Biochemist: The target is the arginine repressor from Bacteroidales: MRNKDSRLEAIKMVVSAQDISSQEELLRELKKVGFKLTQATLSRDLKQLKVAKATNASGKYVYVLPASPLYRRVSDTHLTASAVHQAGALSVKFSGNLAVVHTLPGHASHIAYDIDNKRFEEILGTLAGDDTIILVLAEGVSSELALRRLAEVIPDIQ

The starting binder is: NNEEEGMSEEELAEFLEFLAELAQELQYLEQYLEQNPDDEEAQFEFAMYLMLFEDMQEYMARQ

Structural biologist: Every structure and outcome here comes from computation, not from measurement.

Biochemist: If E40G were the only change to the starting binder, our template, would binding stay the same?

Structural biologist: Yes, predicted binding is about the same. The pose shifts, but neither Glu40, in the binder's second helix, nor its replacement keeps steady contact with the target.

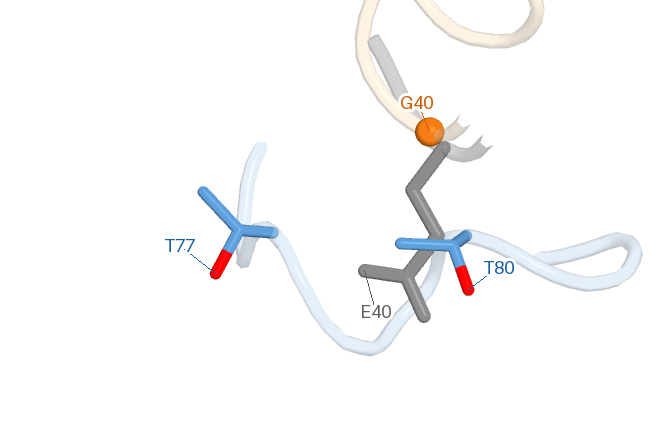
E40G near the target's Thr77 and Thr80, with the old side chain gray, the new one orange and target residues blue. Dashes in these pictures mark polar contacts in a single prediction; some don't hold up in repeat predictions, and the text doesn't count them.

Biochemist: Weaker or stronger: the binder with M56R?

Structural biologist: Far weaker, by prediction. Met56, in the second helix, rests against the target's Gln39 and Ser43. With arginine, the binder has no reliable placement. A long, charged side chain probably fits that spot poorly.

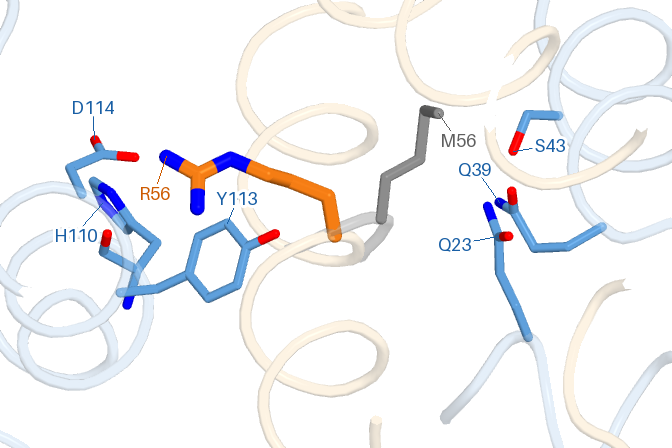
M56R with the target's Gln23, Gln39 and Ser43.

Biochemist: Q27E: good idea or bad idea for binding?

Structural biologist: Neither, really; modelled binding holds steady, though the pose moves. This first-helix position has no lasting target contact with or without the charge.

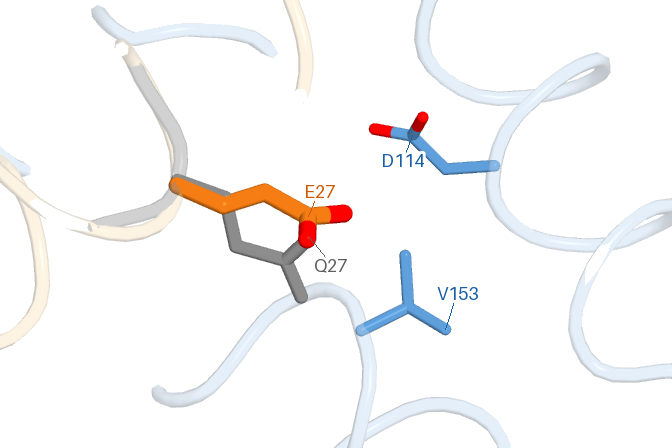
Q27E near the target's Asp114 and Val153.

Biochemist: Would binding stay the same with F18D and Y59T together?

Structural biologist: No, it is predicted to fall steeply. Phe18, in the first helix, lies against the target's Ser43, Arg44 and Lys47, while Tyr59, in the second, covers its Glu24, Leu27 and Gln39. Without them, no dependable pose emerges. Losing two broad rings may be too much, but I can't separate their effects.

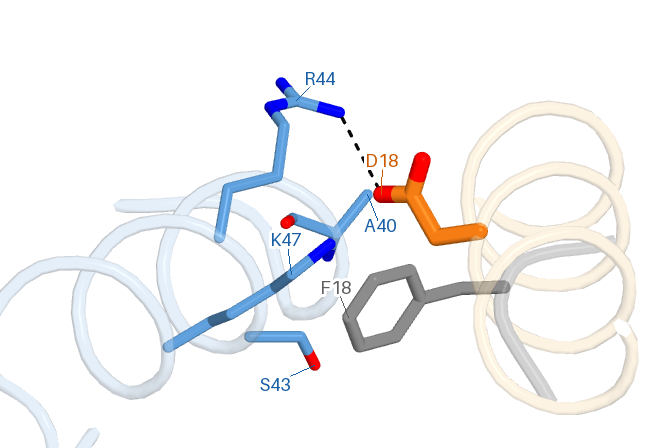
F18D with the target's Ala40, Ser43, Arg44 and Lys47.

Biochemist: Is the binder weaker or stronger with M51I?

Structural biologist: Stronger, in the prediction. Met51, in the second helix, sits on the target's strand residues Ala52, Lys53 and Tyr63. Isoleucine keeps the first two and trades Tyr63 for His78, while the binder's Leu52 gains contact with the target's Ser43. A stiffer, branched hydrophobic side chain may seat better here. The template now carries M51I.

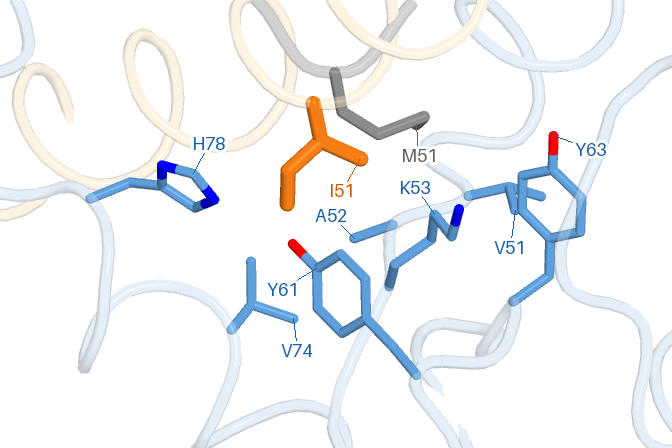
M51I with the target's Ala52, Lys53, Tyr63 and His78.

Biochemist: Is E21N a good or bad idea?

Structural biologist: Bad; computed affinity drops. Glu21, in the first helix, forms a salt bridge with the target's Arg44, which neutral asparagine cannot replace. The pose shifts, and the binder's Phe46 and Phe53 leave the target's Val84 and Leu104. The charge pair probably helps position the binder.

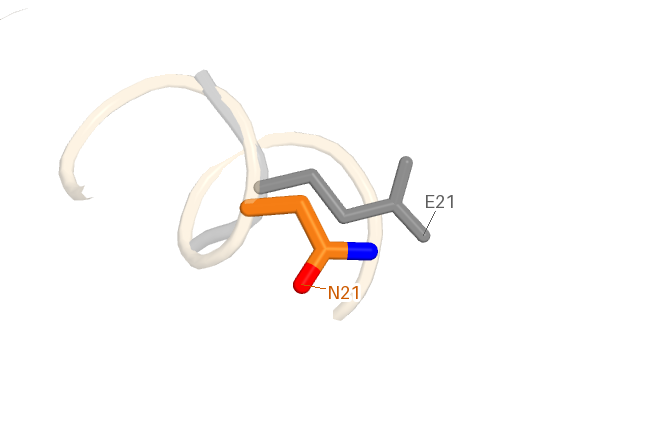
E21N, with no target residue close enough to draw.

Biochemist: With N1H alone, would binding be unchanged?

Structural biologist: Yes, roughly, as modelled. Neither residue at the binder's loop-like tip holds on to the target. The binder's Phe53 loses its contact with the target's Leu104, at no apparent cost.

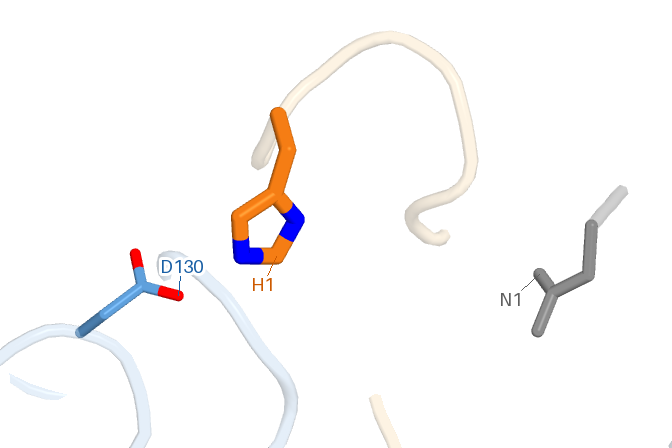
N1H near the target's Asp130.

Biochemist: Weaker or stronger with R62A?

Structural biologist: Neither, by prediction. Arg62, at the end of the second helix, pairs with the target's Glu24, which alanine only grazes. The pose moves and the binder's Phe53 again leaves the target's Leu104. Perhaps this salt bridge is too exposed to water to contribute much.

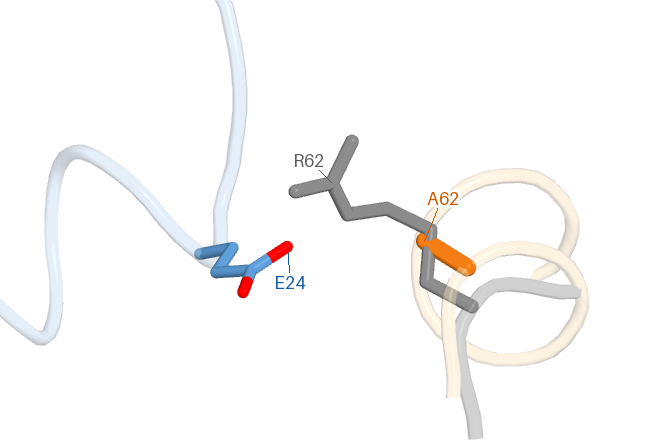
R62A with the target's Glu24.

Biochemist: What about D55L, good or bad for binding?

Structural biologist: Bad; predicted binding falls sharply. Asp55, in the second helix, nestles against the target's Gln23, Lys53 and Tyr63, with a salt bridge to the lysine and a hydrogen bond to the tyrosine. Leucine can make neither bond, which likely explains why the binder has no convincing pose.

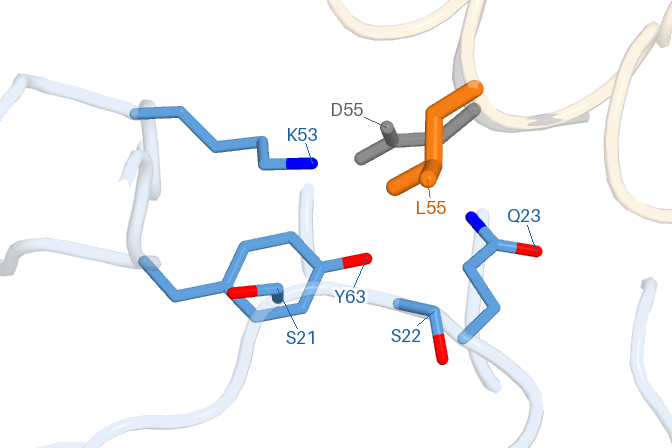
D55L with the target's Gln23, Lys53 and Tyr63.

Biochemist: If F15V were the only difference, would binding hold?

Structural biologist: No, a large decrease is expected. Phe15, in the first helix, leans on the target's Gln39; valine just brushes Gln39 and Ala40. The binder's Leu19 and Met48 gain contacts, but its Leu52, Asp55 and Tyr59 lose packing against the target's Ser43, Tyr63 and Leu27, respectively. The ring may support the neighbouring interface.

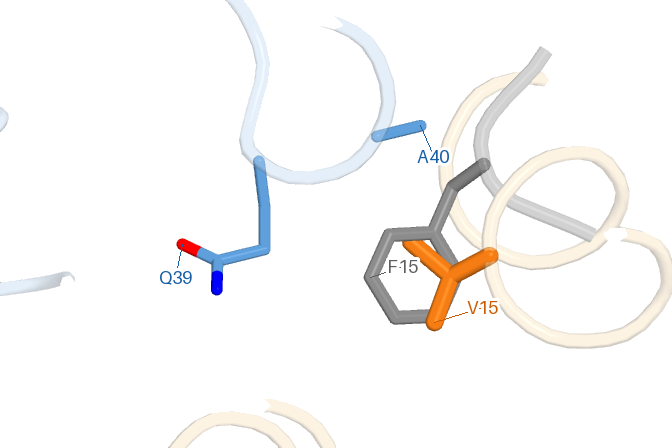
F15V with the target's Gln39 and Ala40.

Biochemist: Weaker or stronger: F18H together with Y49D?

Structural biologist: Stronger, as computed. His18 keeps phenylalanine's contacts with the target's Ser43 and Arg44, gives up Lys47 and adds a hydrogen bond to Ser43. In the second helix, Tyr49 lay against that same Lys47, and Asp49 forms a salt bridge with it.

The pose shifts, exchanging several packing contacts, and the binder's Glu45 pairs with the target's Lys50. Polar partners seem to suit this basic patch, though the trial can't credit either swap alone. Both enter the template.

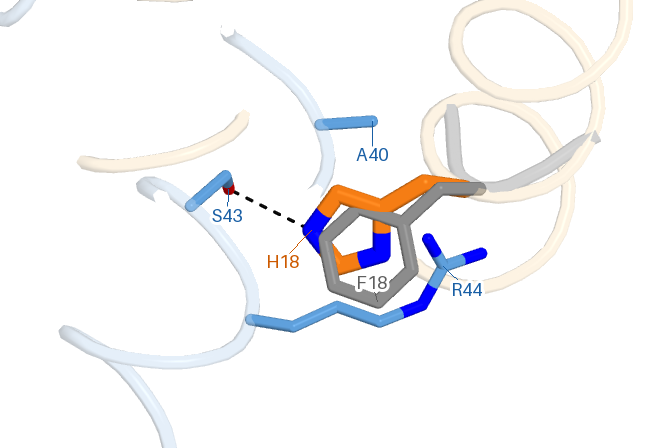
F18H with the target's Ala40, Ser43 and Arg44.

Biochemist: M56S: good idea or bad?

Structural biologist: Good; predicted affinity rises a great deal. Where methionine packed against the target's Gln39 and Ser43, serine hydrogen-bonds to Gln39. The pose adjusts, and the binder's Glu14 and Phe15 lose packing on the target's Ala40 and Gln39. Given the arginine result, I infer that this spot favors something small and polar. The template takes M56S.

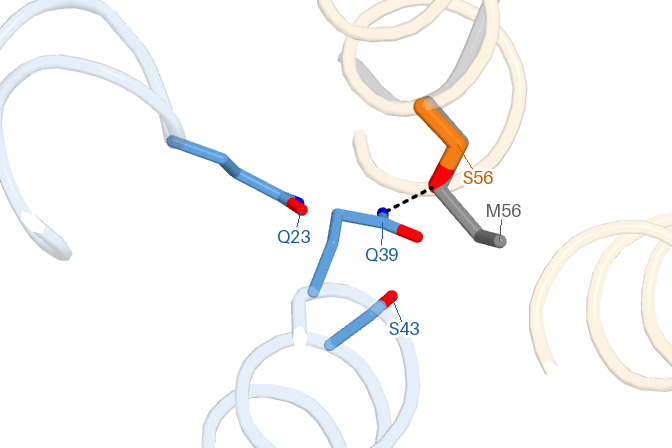
M56S with the target's Gln23, Gln39 and Ser43.

Biochemist: Would E34M leave binding as it is?

Structural biologist: Yes, about the same in the prediction. Glu34, late in the first helix, has no steady partner, whereas methionine reaches the target's Pro155. In the shifted pose, the binder's Ala23 and Leu33 meet the target's Tyr113 and Val84, but its Glu30 nears the target's like-charged Asp114. These effects may cancel.

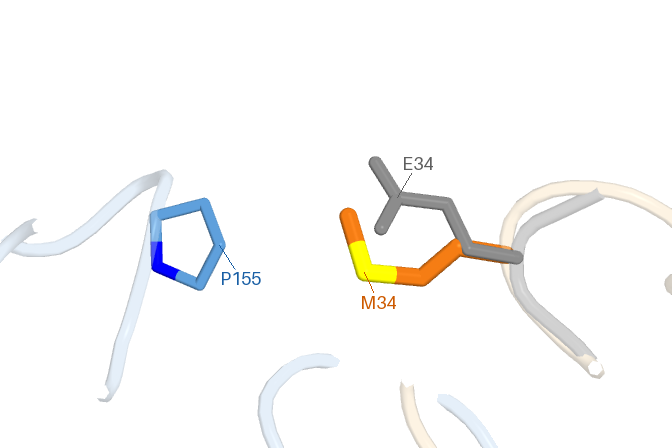
E34M with the target's Pro155.

Biochemist: Does E5G make the binder weaker or stronger?

Structural biologist: Neither, as modelled. Position 5 lies in the binder's opening loop and makes no sustained target contact as either residue.

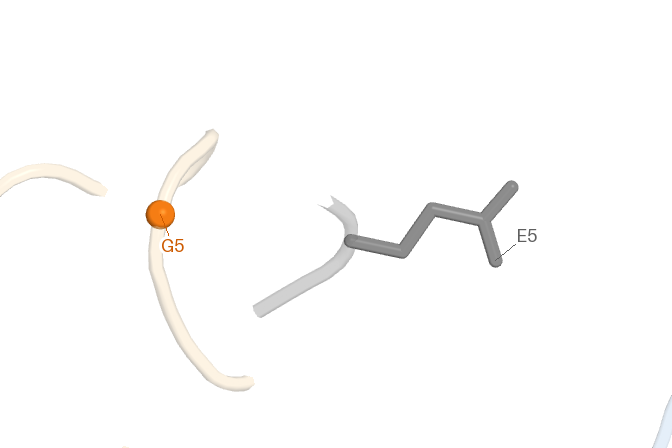
E5G, with no target residue within drawing range.

Biochemist: And is E40D good or bad for binding?

Structural biologist: Neither; expected affinity hardly moves. Glutamate has no stable contact, and the shorter aspartate only skims the target's His78. As with glycine earlier, the position seems tolerant.

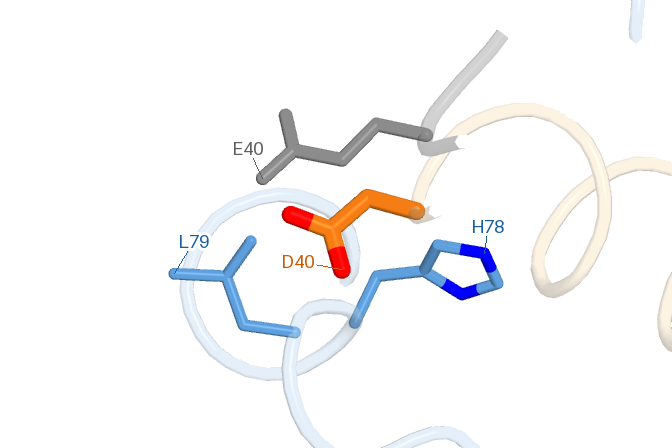
E40D with the target's His78 and Leu79.

Biochemist: If Q43H and E54N came together, would binding stay the same?

Structural biologist: No, it is predicted to decrease. Both are in the second helix. Gln43 rests on the target's His78, and histidine adds a hydrogen bond to that contact. Glu54 grazes the target's Leu90, while asparagine hydrogen-bonds to its His107. The binder's Ala47 gains the target's Ala81, and its Leu52 loses the target's Val51. These contacts don't clearly explain the drop, and neither swap can be singled out.

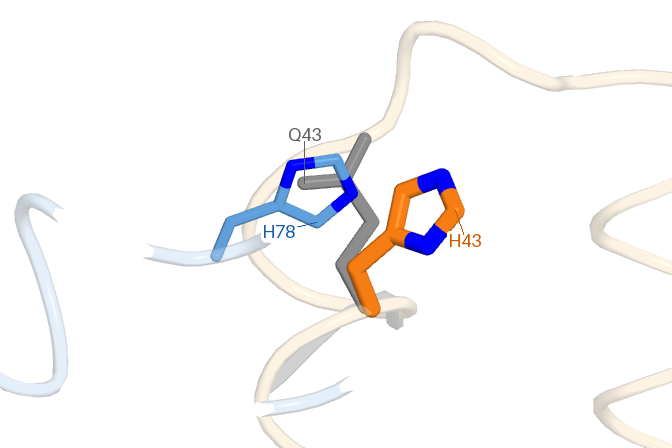
Q43H with the target's His78.

Biochemist: Weaker or stronger with L52E?

Structural biologist: Much weaker, by prediction. Leu52, in the second helix, packs against the target's Leu46, Lys47 and Val51. Glutamate keeps Leu46 but turns to hydrogen-bond with Gln23 and Ser43. The pose shifts; the binder's Phe15 and Ser56 gain contacts, but its Glu45 loses the salt bridge to the target's Lys50. New hydrogen bonds probably can't repay putting a charge into a greasy site.

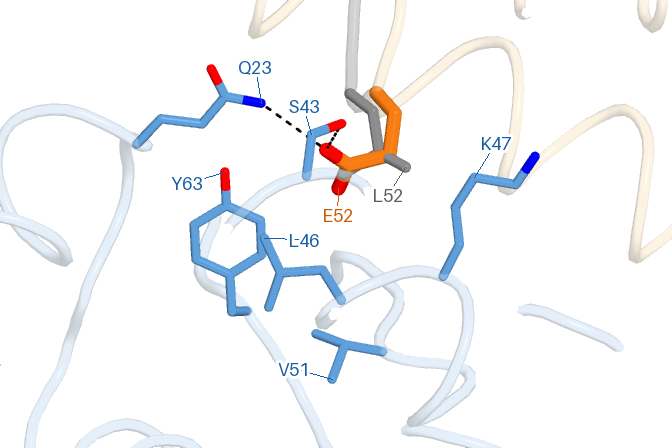
L52E with the target's Gln23, Ser43, Leu46, Lys47 and Val51.

Biochemist: H18F: good or bad idea?

Structural biologist: Bad; computed binding drops steeply. His18 sits against the target's Ala40, Ser43 and Arg44, hydrogen-bonding to the serine. Phenylalanine cannot make that bond, and the pose becomes uncertain. The starting binder accommodated phenylalanine, but with Asp49 and Ser56 present, the polar ring appears to matter greatly.

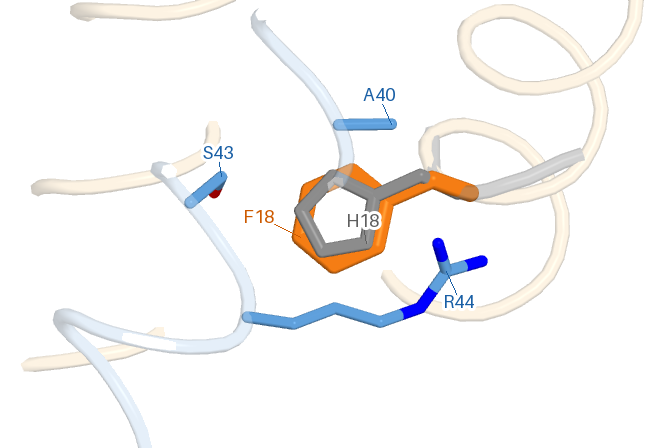
H18F with the target's Ala40, Ser43 and Arg44.

Biochemist: With only F46Y changed, would binding remain the same?

Structural biologist: Yes, modelled binding is much the same. Phe46, in the second helix, touches the target's Ala81, and tyrosine touches its Val84 instead. Either ring seems to serve.

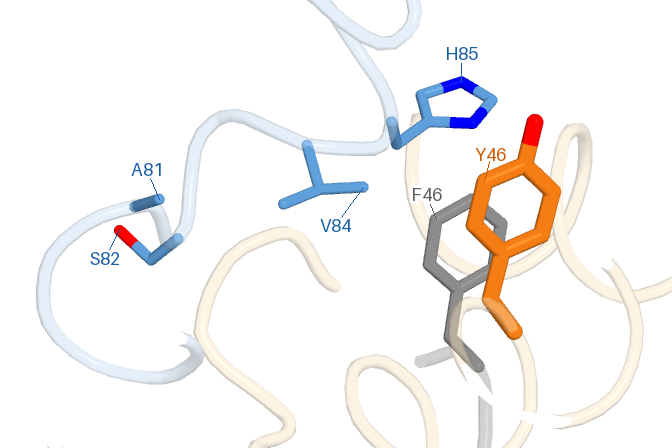
F46Y with the target's Ala81, Ser82, Val84 and His85.

Biochemist: Which design comes out best overall?

Structural biologist: The template with M51I, F18H, Y49D and M56S, predicted to bind far better than the start, with a confidently modelled interface: NNEEEGMSEEELAEFLEHLAELAQELQYLEQYLEQNPDDEEAQFEFAMDLILFEDSQEYMARQ

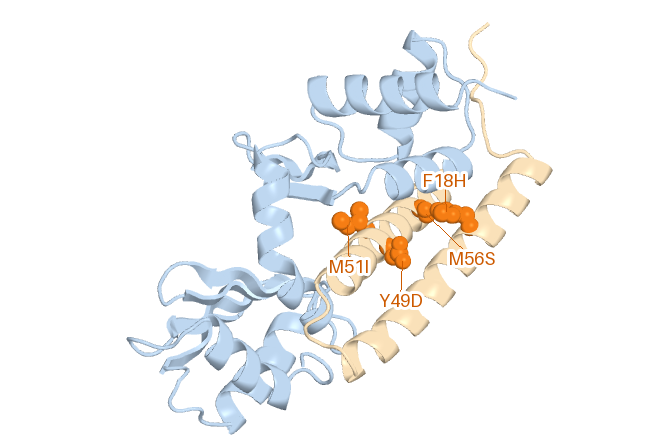
The final complex, with the target pale blue, the binder pale orange and side chains that differ from the start as orange spheres.

Biochemist: So what does this target want from a binder?

Structural biologist: The predictions favor a small hydrophobic center surrounded by well-matched polar groups. The binder's Leu52 packs on the target's Leu46, Lys47 and Val51, and its branched Ile51 on Ala52 and Lys53. Around them, the predictions favor histidine at binder position 18 for the target's Ser43, a small serine at 56 for its Gln39, and aspartate at 55 for its Lys53 and Tyr63.

Acidic side chains suit the target's basic helix: the binder's Glu21 pairs with Arg44, and its Glu25, Glu45 and Asp49 with Lys47, though of these only Glu21 is changed on its own. The binder's Phe15 looks worth keeping, as does Tyr59, although the evidence for that one comes from a paired swap.

The predictions argue against glutamate at 52, arginine at 56, leucine at 55, valine at 15, losing the charge at 21, or returning phenylalanine to 18. Binder positions 1, 5, 27, 34, 40, 46 and 62 tolerate the swaps tried, and extra contacts alone do not ensure stronger predicted binding.